The binder covers a largely helical surface of an actinomycete aminopyrimidine aminohydrolase, where nonpolar patches lie between charged side chains. All structures and binding outcomes here are in silico predictions, not measurements.

Target: MSRFRDELWQVVEGVYAEILAHPFLTGLTDGTLPREVFRYFVVQETHFLPDYARALAACGVKAADPAAVQRFAGDAARTVEVEHSLHVELLAAFGMDEGDARGEGAAPTTVGYGSYLLRACHLGTFPEALGAIVPCYWIYARVGEELLKQSSPDPLYAWWIETYGNEPYQETVAGVLDLLDEVAATLPEADRAKLCEHALTTARYEWLFWDAAWRRESWPV

Starting binder: MSERERRKRKLIKLIEEFFKSKDDEAKFYLAIMMLKEVRENGIDPELRREVKKLARKFFRSYFRRR

Folding the sequences together gives this model.
Amino acid sequence: MSRFRDELWQVVEGVYAEILAHPFLTGLTDGTLPREVFRYFVVQETHFLPDYARALAACGVKAADPAAVQRFAGDAARTVEVEHSLHVELLAAFGMDEGDARGEGAAPTTVGYGSYLLRACHLGTFPEALGAIVPCYWIYARVGEELLKQSSPDPLYAWWIETYGNEPYQETVAGVLDLLDEVAATLPEADRAKLCEHALTTARYEWLFWDAAWRRESWPV
Amino acid sequence: MSERERRKRKLIKLIEEFFKSKDDEAKFYLAIMMLKEVRENGIDPELRREVKKLARKFFRSYFRRR
């Protein structure tokens, strides 16, 4: 008998495979990723994270269980905390602060991904919001685990890889997956299918976010 | 030697190697290692601030030349 998290993973695993094969990711581990491409990625995260934090807060508002409320509120707060965050340190490694990153602006994919999460998490039901948000935790953690097997000869990429593969972040993901299994156990099949539809959409945006960074996507107009 | 003192000595060694190096890629590596080290607990806030200032100045110059 499989857990629901395993069924959800089967829905997204094809996209996850495409993520791992992406030249952004292979360039991280072999050290060939141009630092300007990685800089672009970090800048776009500056624009994405405020939307992600608000999506997490909306999950907290919708959660019926006090422990889930506390989890999402805590994760939202952690996402907006800039001091001592890896994100701030990565910008510093490019001689930038958050003001510099904010002045560079958000790319089309960054706006679209953030807007999708906000819509799903604010306007959807809790299972829909959960489906949209779970891959943000899980795919990123799985990527970190996989990349950590090699790390990188580039010290900046090694630092990024080592941070996202560490145990405290993985424990956060485990908690969200426990909640996913618990919620899914009470859902009709149609609602579980809709949850998986959202998860697939988020997984696709995860791939797009890497790809937009690789192309250094900009507004064509 | 306490963990705090061990971390401080490691950081000072990294800073010394940074100033001795004449190779920009080696300095880049050392600057990243210094930033990683000051994230650890037990580093004096003033030292952390000065290391960040040093690293930021280096990175701005490094990327301007590229």

The binder's second helix lies against target Arg35, Pro155, Leu156 and Trp159, and its third runs along target Glu89 to Gly95. Each step mutates the template, meaning the best design so far.

The first step is Y29W, in the second helix, where binder Tyr29 rests on target Pro155. Carrying it, the binder is predicted to bind less well than the template, which is retained. No reliable pose emerges; the larger indole may be hard to accommodate here.

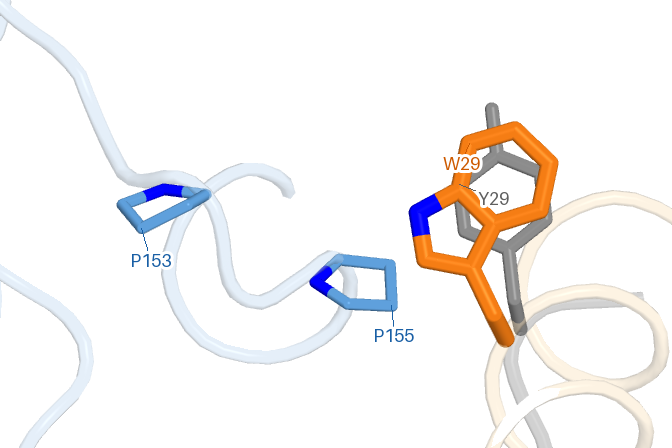
Y29W near target Pro153 and Pro155, with the old side chain gray, the new one orange and target residues blue. Each close-up shows one of several predicted models, with close polar atoms joined by dashes; a bond that most other predictions lack is treated as absent in the text.

F28W replaces the neighboring binder Phe28, which lies against target Arg35 and Leu156. Adding it should make binding tighter, and the variant becomes the template. Trp28 stays against Arg35 and hydrogen-bonds to the target's Ala93 backbone, while binder Tyr29 gains a bond to Arg35. The indole NH, a donor that phenylalanine lacks, plausibly helps offset contacts lost by binder Arg60 and Tyr62.

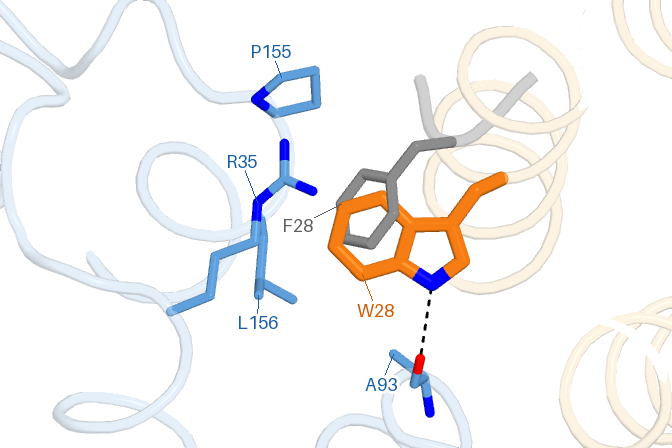
F28W with target Arg35, Ala93, Pro155 and Leu156.

Y29H alters a binder tyrosine that now hydrogen-bonds to target Arg35 and Asp154 and touches Pro155. The model indicates impaired binding, and the template stands. His29 keeps the Arg35 bond and Pro155 contact but loses Asp154. Its more polar ring may be a poorer partner for the proline.

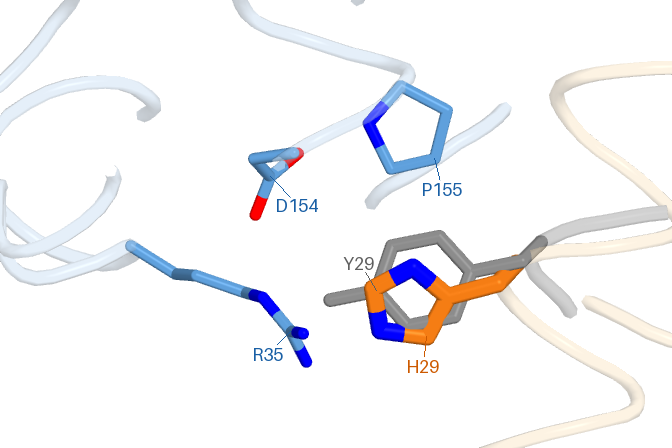
Y29H with target Arg35, Asp154 and Pro155.

Y29F/L35W/K52Y/F63S changes binder Tyr29 again, together with Leu35 (on target Trp159), Lys52 (salt-bridged to target Glu89) and Phe63 (on target Phe94 and Gly95). Applied to the template, the set strongly disfavors predicted binding and is dropped. With no credible pose and four simultaneous changes, the cause cannot be assigned.

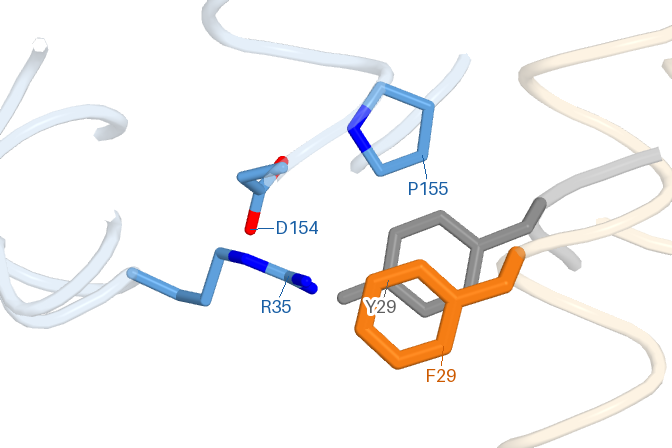
Y29F with target Arg35, Asp154 and Pro155.

E25I/L35W/K36Q/K52R acts on the binder's salt bridges from Glu25, Lys36 and Lys52 to target Arg35, Glu162 and Glu89, respectively, and on binder Leu35 beside target Trp159. Introducing it greatly decreases predicted affinity, so the template is kept. The pose is again uncertain. L35W is common to both sets, making its bulk a suspect, but it is never tested alone.

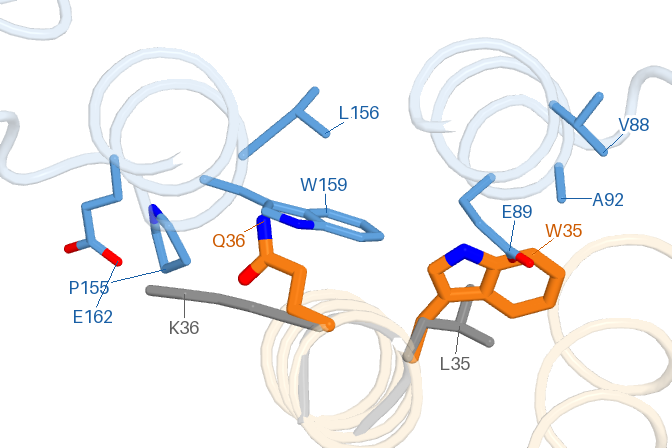
L35W/K36Q laid onto the template's pose, near target Glu89, Trp159 and Glu162.

F59A shortens binder Phe59, which sits on target Ala92 and Ala93 from the third helix. It is expected to raise binding substantially and is carried forward. Ala59 touches target Phe94, binder Leu35 gains target Glu89 and Ala92, and binder Trp28 reaches target Leu156, although binder Lys52 loses its salt bridge. Removing the ring probably lets the helices settle more snugly against the target.

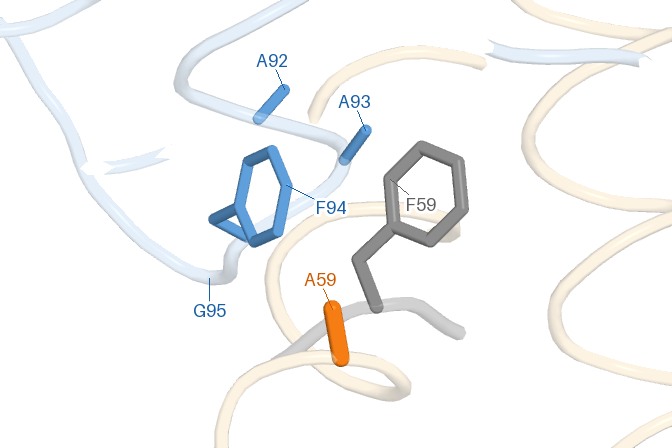
F59A with target Ala92, Ala93, Phe94 and Gly95.

S2T/I32V/V38I/K52R makes four conservative changes. Binder Ser2 and Val38 have no persistent target contact, Ile32 touches target Leu156 and Trp159, and Lys52 touches target Val88. Carrying the set, the binder improves in predicted binding and becomes the template. Thr2 remains free, Val32 keeps both partners, Ile38 reaches target Glu89, and Arg52 forms a salt bridge with it, while binder Glu25 loses its own. Better engagement of Glu89 may explain the gain, though no mutation is isolated.

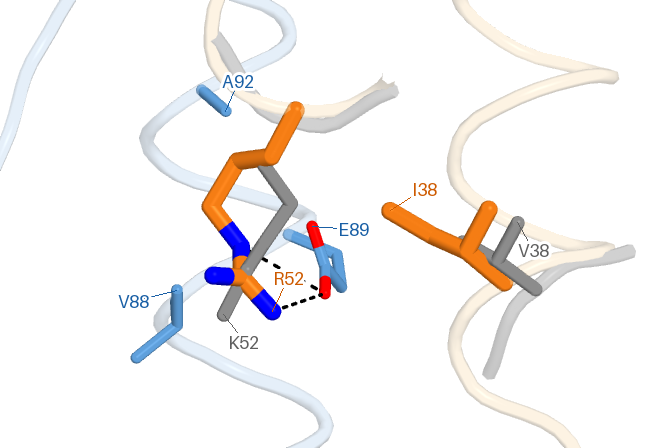
K52R/V38I with target Val88, Glu89 and Ala92.

R39F replaces binder Arg39, which lies along target Ser85, Leu86 and Glu89 from the second helix. Adding it should make binding much weaker, and it is discarded. The model cannot place the variant with confidence. A rigid, neutral ring probably substitutes poorly for a flexible cation near an acidic residue.

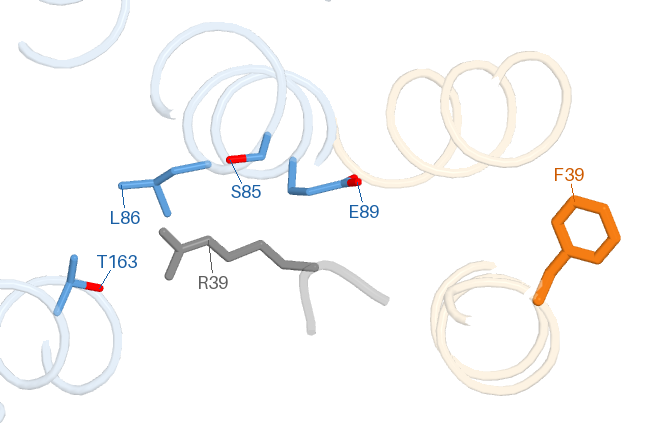
R39F laid onto the template's pose, near target Ser85, Leu86, Glu89 and Thr163.

Y29A/L35F/K36R/R48K involves binder Tyr29 (on target Arg35, Asp154 and Pro155), Leu35 (on target Glu89, Ala92, Ala93 and Trp159), Lys36 (on target Trp159 and Glu162) and Arg48 (grazing target Glu89). The model indicates severely impaired binding, and the template stays. Ala29 only brushes Pro155, Phe35 loses Glu89, Arg36 preserves the lysine's contacts, and Lys48 has no lasting partner. Lost coverage at 29 and added bulk at 35 are both plausible causes.

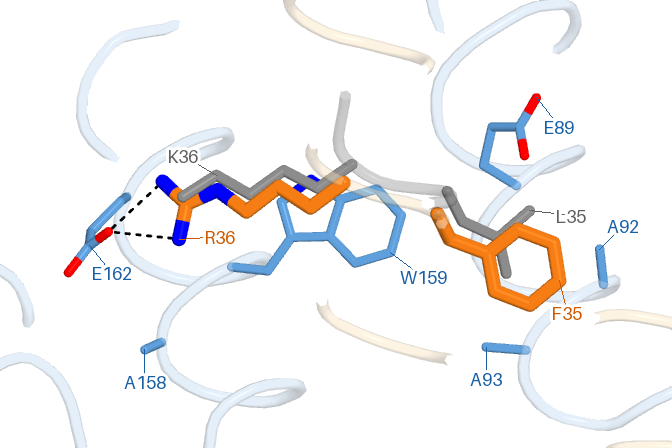
L35F/K36R with target Glu89, Ala92, Ala93, Trp159 and Glu162.

Y29L revisits binder Tyr29, with its bonds to target Arg35 and Asp154 and its contact with Pro155. Applied to the template, it is roughly binding-neutral in the model and is not adopted. Leu29 retains only Pro155. The hydrogen bonds therefore appear dispensable, provided a suitably sized hydrophobic group covers the proline.

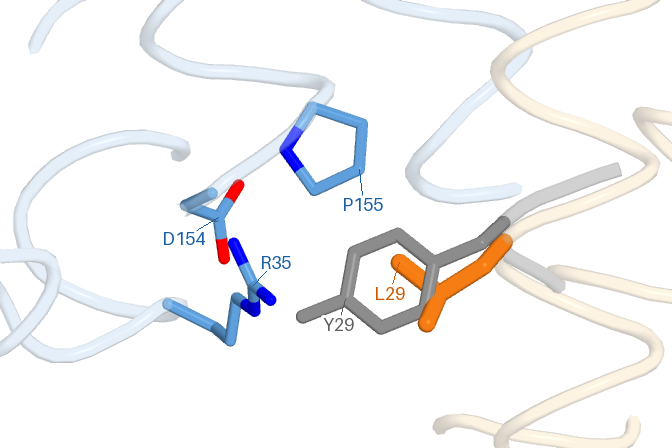
Y29L with target Arg35, Asp154 and Pro155.

R65S changes binder Arg65, at the end of the third helix and without a stable target contact. Introducing it leaves predicted affinity about the same, and the template is unchanged. Ser65 is likewise unengaged, consistent with a position outside the interface.

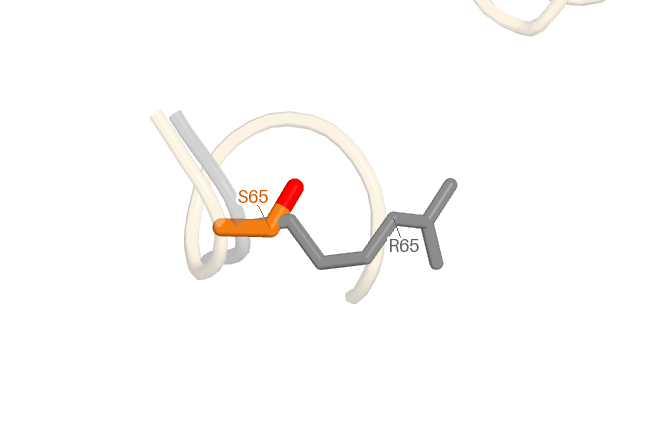
R65S, with no target residue close enough to draw.

R39Y returns to binder Arg39, alongside target Ser85, Leu86 and Glu89. It is expected to lower binding sharply, so arginine stays. As with phenylalanine, no dependable pose results, suggesting that a hydroxyl cannot make up for arginine's charge or flexibility.

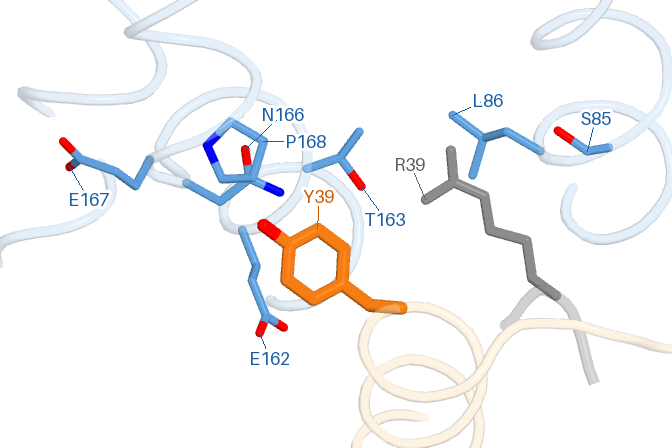
R39Y laid onto the template's pose, near target Ser85, Leu86, Glu162 and Thr163.

R49E reverses the charge of binder Arg49, a third-helix residue with no regular target partner. Carrying it, the binder is essentially unchanged in predicted binding, and the template is retained. Glu49 also makes no steady contact, so charge here seems to matter little.

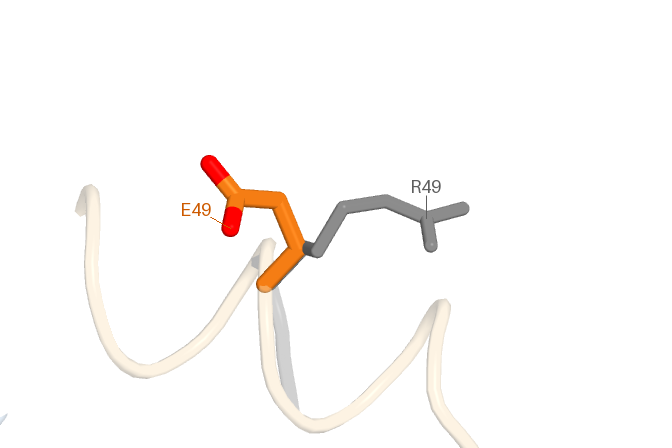
R49E, with no target residue near enough to show.

R56G removes the side chain of binder Arg56, which stretches from the third helix over target Ala92, Gly95, Met96 and Asp97. Adding it should make binding weaker, and it is rejected. Gly56 merely skims Ala92 and Gly95. Lost coverage of the target loop is a likely cause, and glycine may also destabilize the helix.

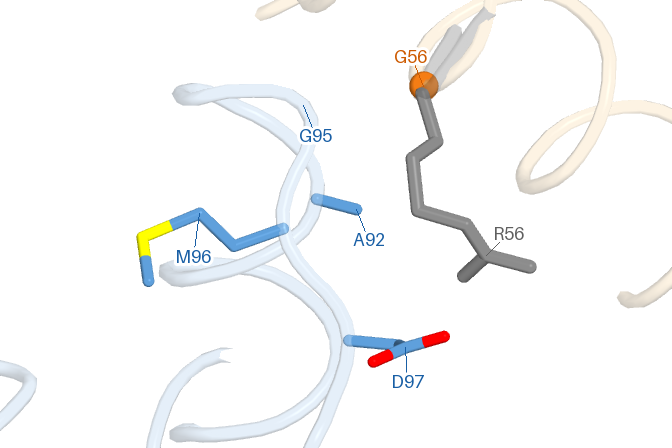
R56G with target Ala92, Gly95, Met96 and Asp97.

W28D/V32S/L35H/K36Q alters the face of the second helix, where binder Trp28 meets target Arg35, Ala93 and Leu156, and binder Val32, Leu35 and Lys36 surround target Trp159. The model indicates greatly impaired binding, and the template stands. The binder shifts to a different pose, in which Asp28 and His35 make only glancing contacts and Ser32 and Gln36 make no consistent ones. Together, these polar replacements probably dismantle the hydrophobic center of the interface.

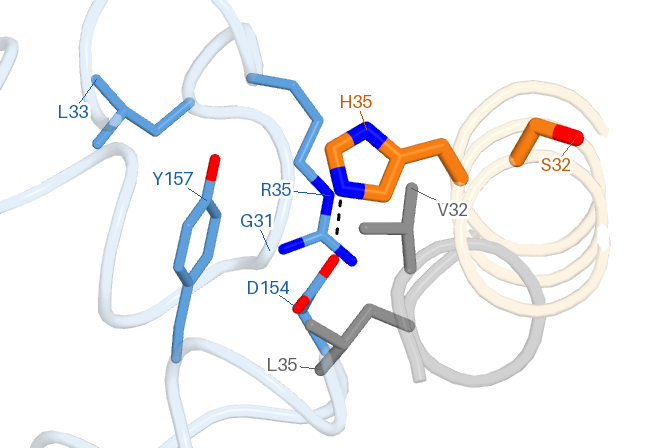
L35H/V32S, with the old binder laid onto the new pose, near target Gly31, Leu33, Arg35, Asp154 and Tyr157.

The best design carries S2T/F28W/I32V/V38I/K52R/F59A. It has a confidently modelled interface and is predicted to bind far better than the starting binder.

Final binder: MTERERRKRKLIKLIEEFFKSKDDEAKWYLAVMMLKEIRENGIDPELRREVRKLARKFARSYFRRR

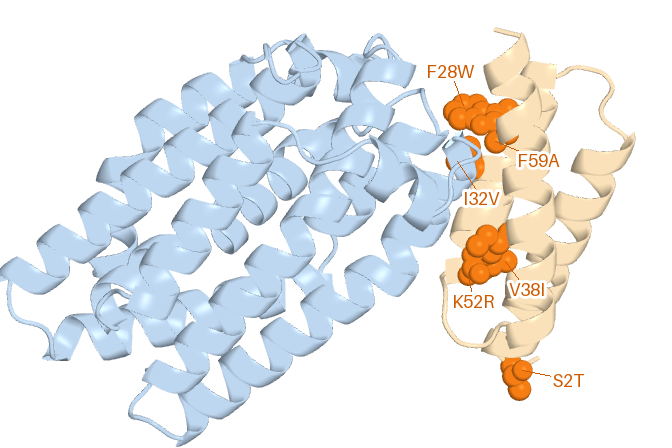
The final complex, with the target pale blue, the binder pale orange and mutated side chains as orange spheres.

The predictions favor a hydrophobic second-helix face: tryptophan at binder position 28, against target Arg35 and the Ala93 backbone; tyrosine or leucine at 29, over target Pro155; and aliphatic residues at 32 and 35, beside target Trp159. Alanine is preferred to phenylalanine at binder position 59, facing target Ala93 and Phe94. Long, positive side chains suit the acidic surroundings, with binder Arg39 and Arg52 near target Glu89, binder Arg56 over the target's Gly95 to Asp97 loop, and binder Lys36 and Arg60 paired with target Glu162 and Asp100. Support is firmest for Arg39 and Arg56, which are tested singly.

The predictions disfavor aromatics at binder position 39, tryptophan or histidine at 29 and glycine at 56. Bulky rings at 35 and a polar second-helix face also fare poorly, though that evidence comes only from combined mutations. Binder positions 49 and 65 tolerate the changes tried.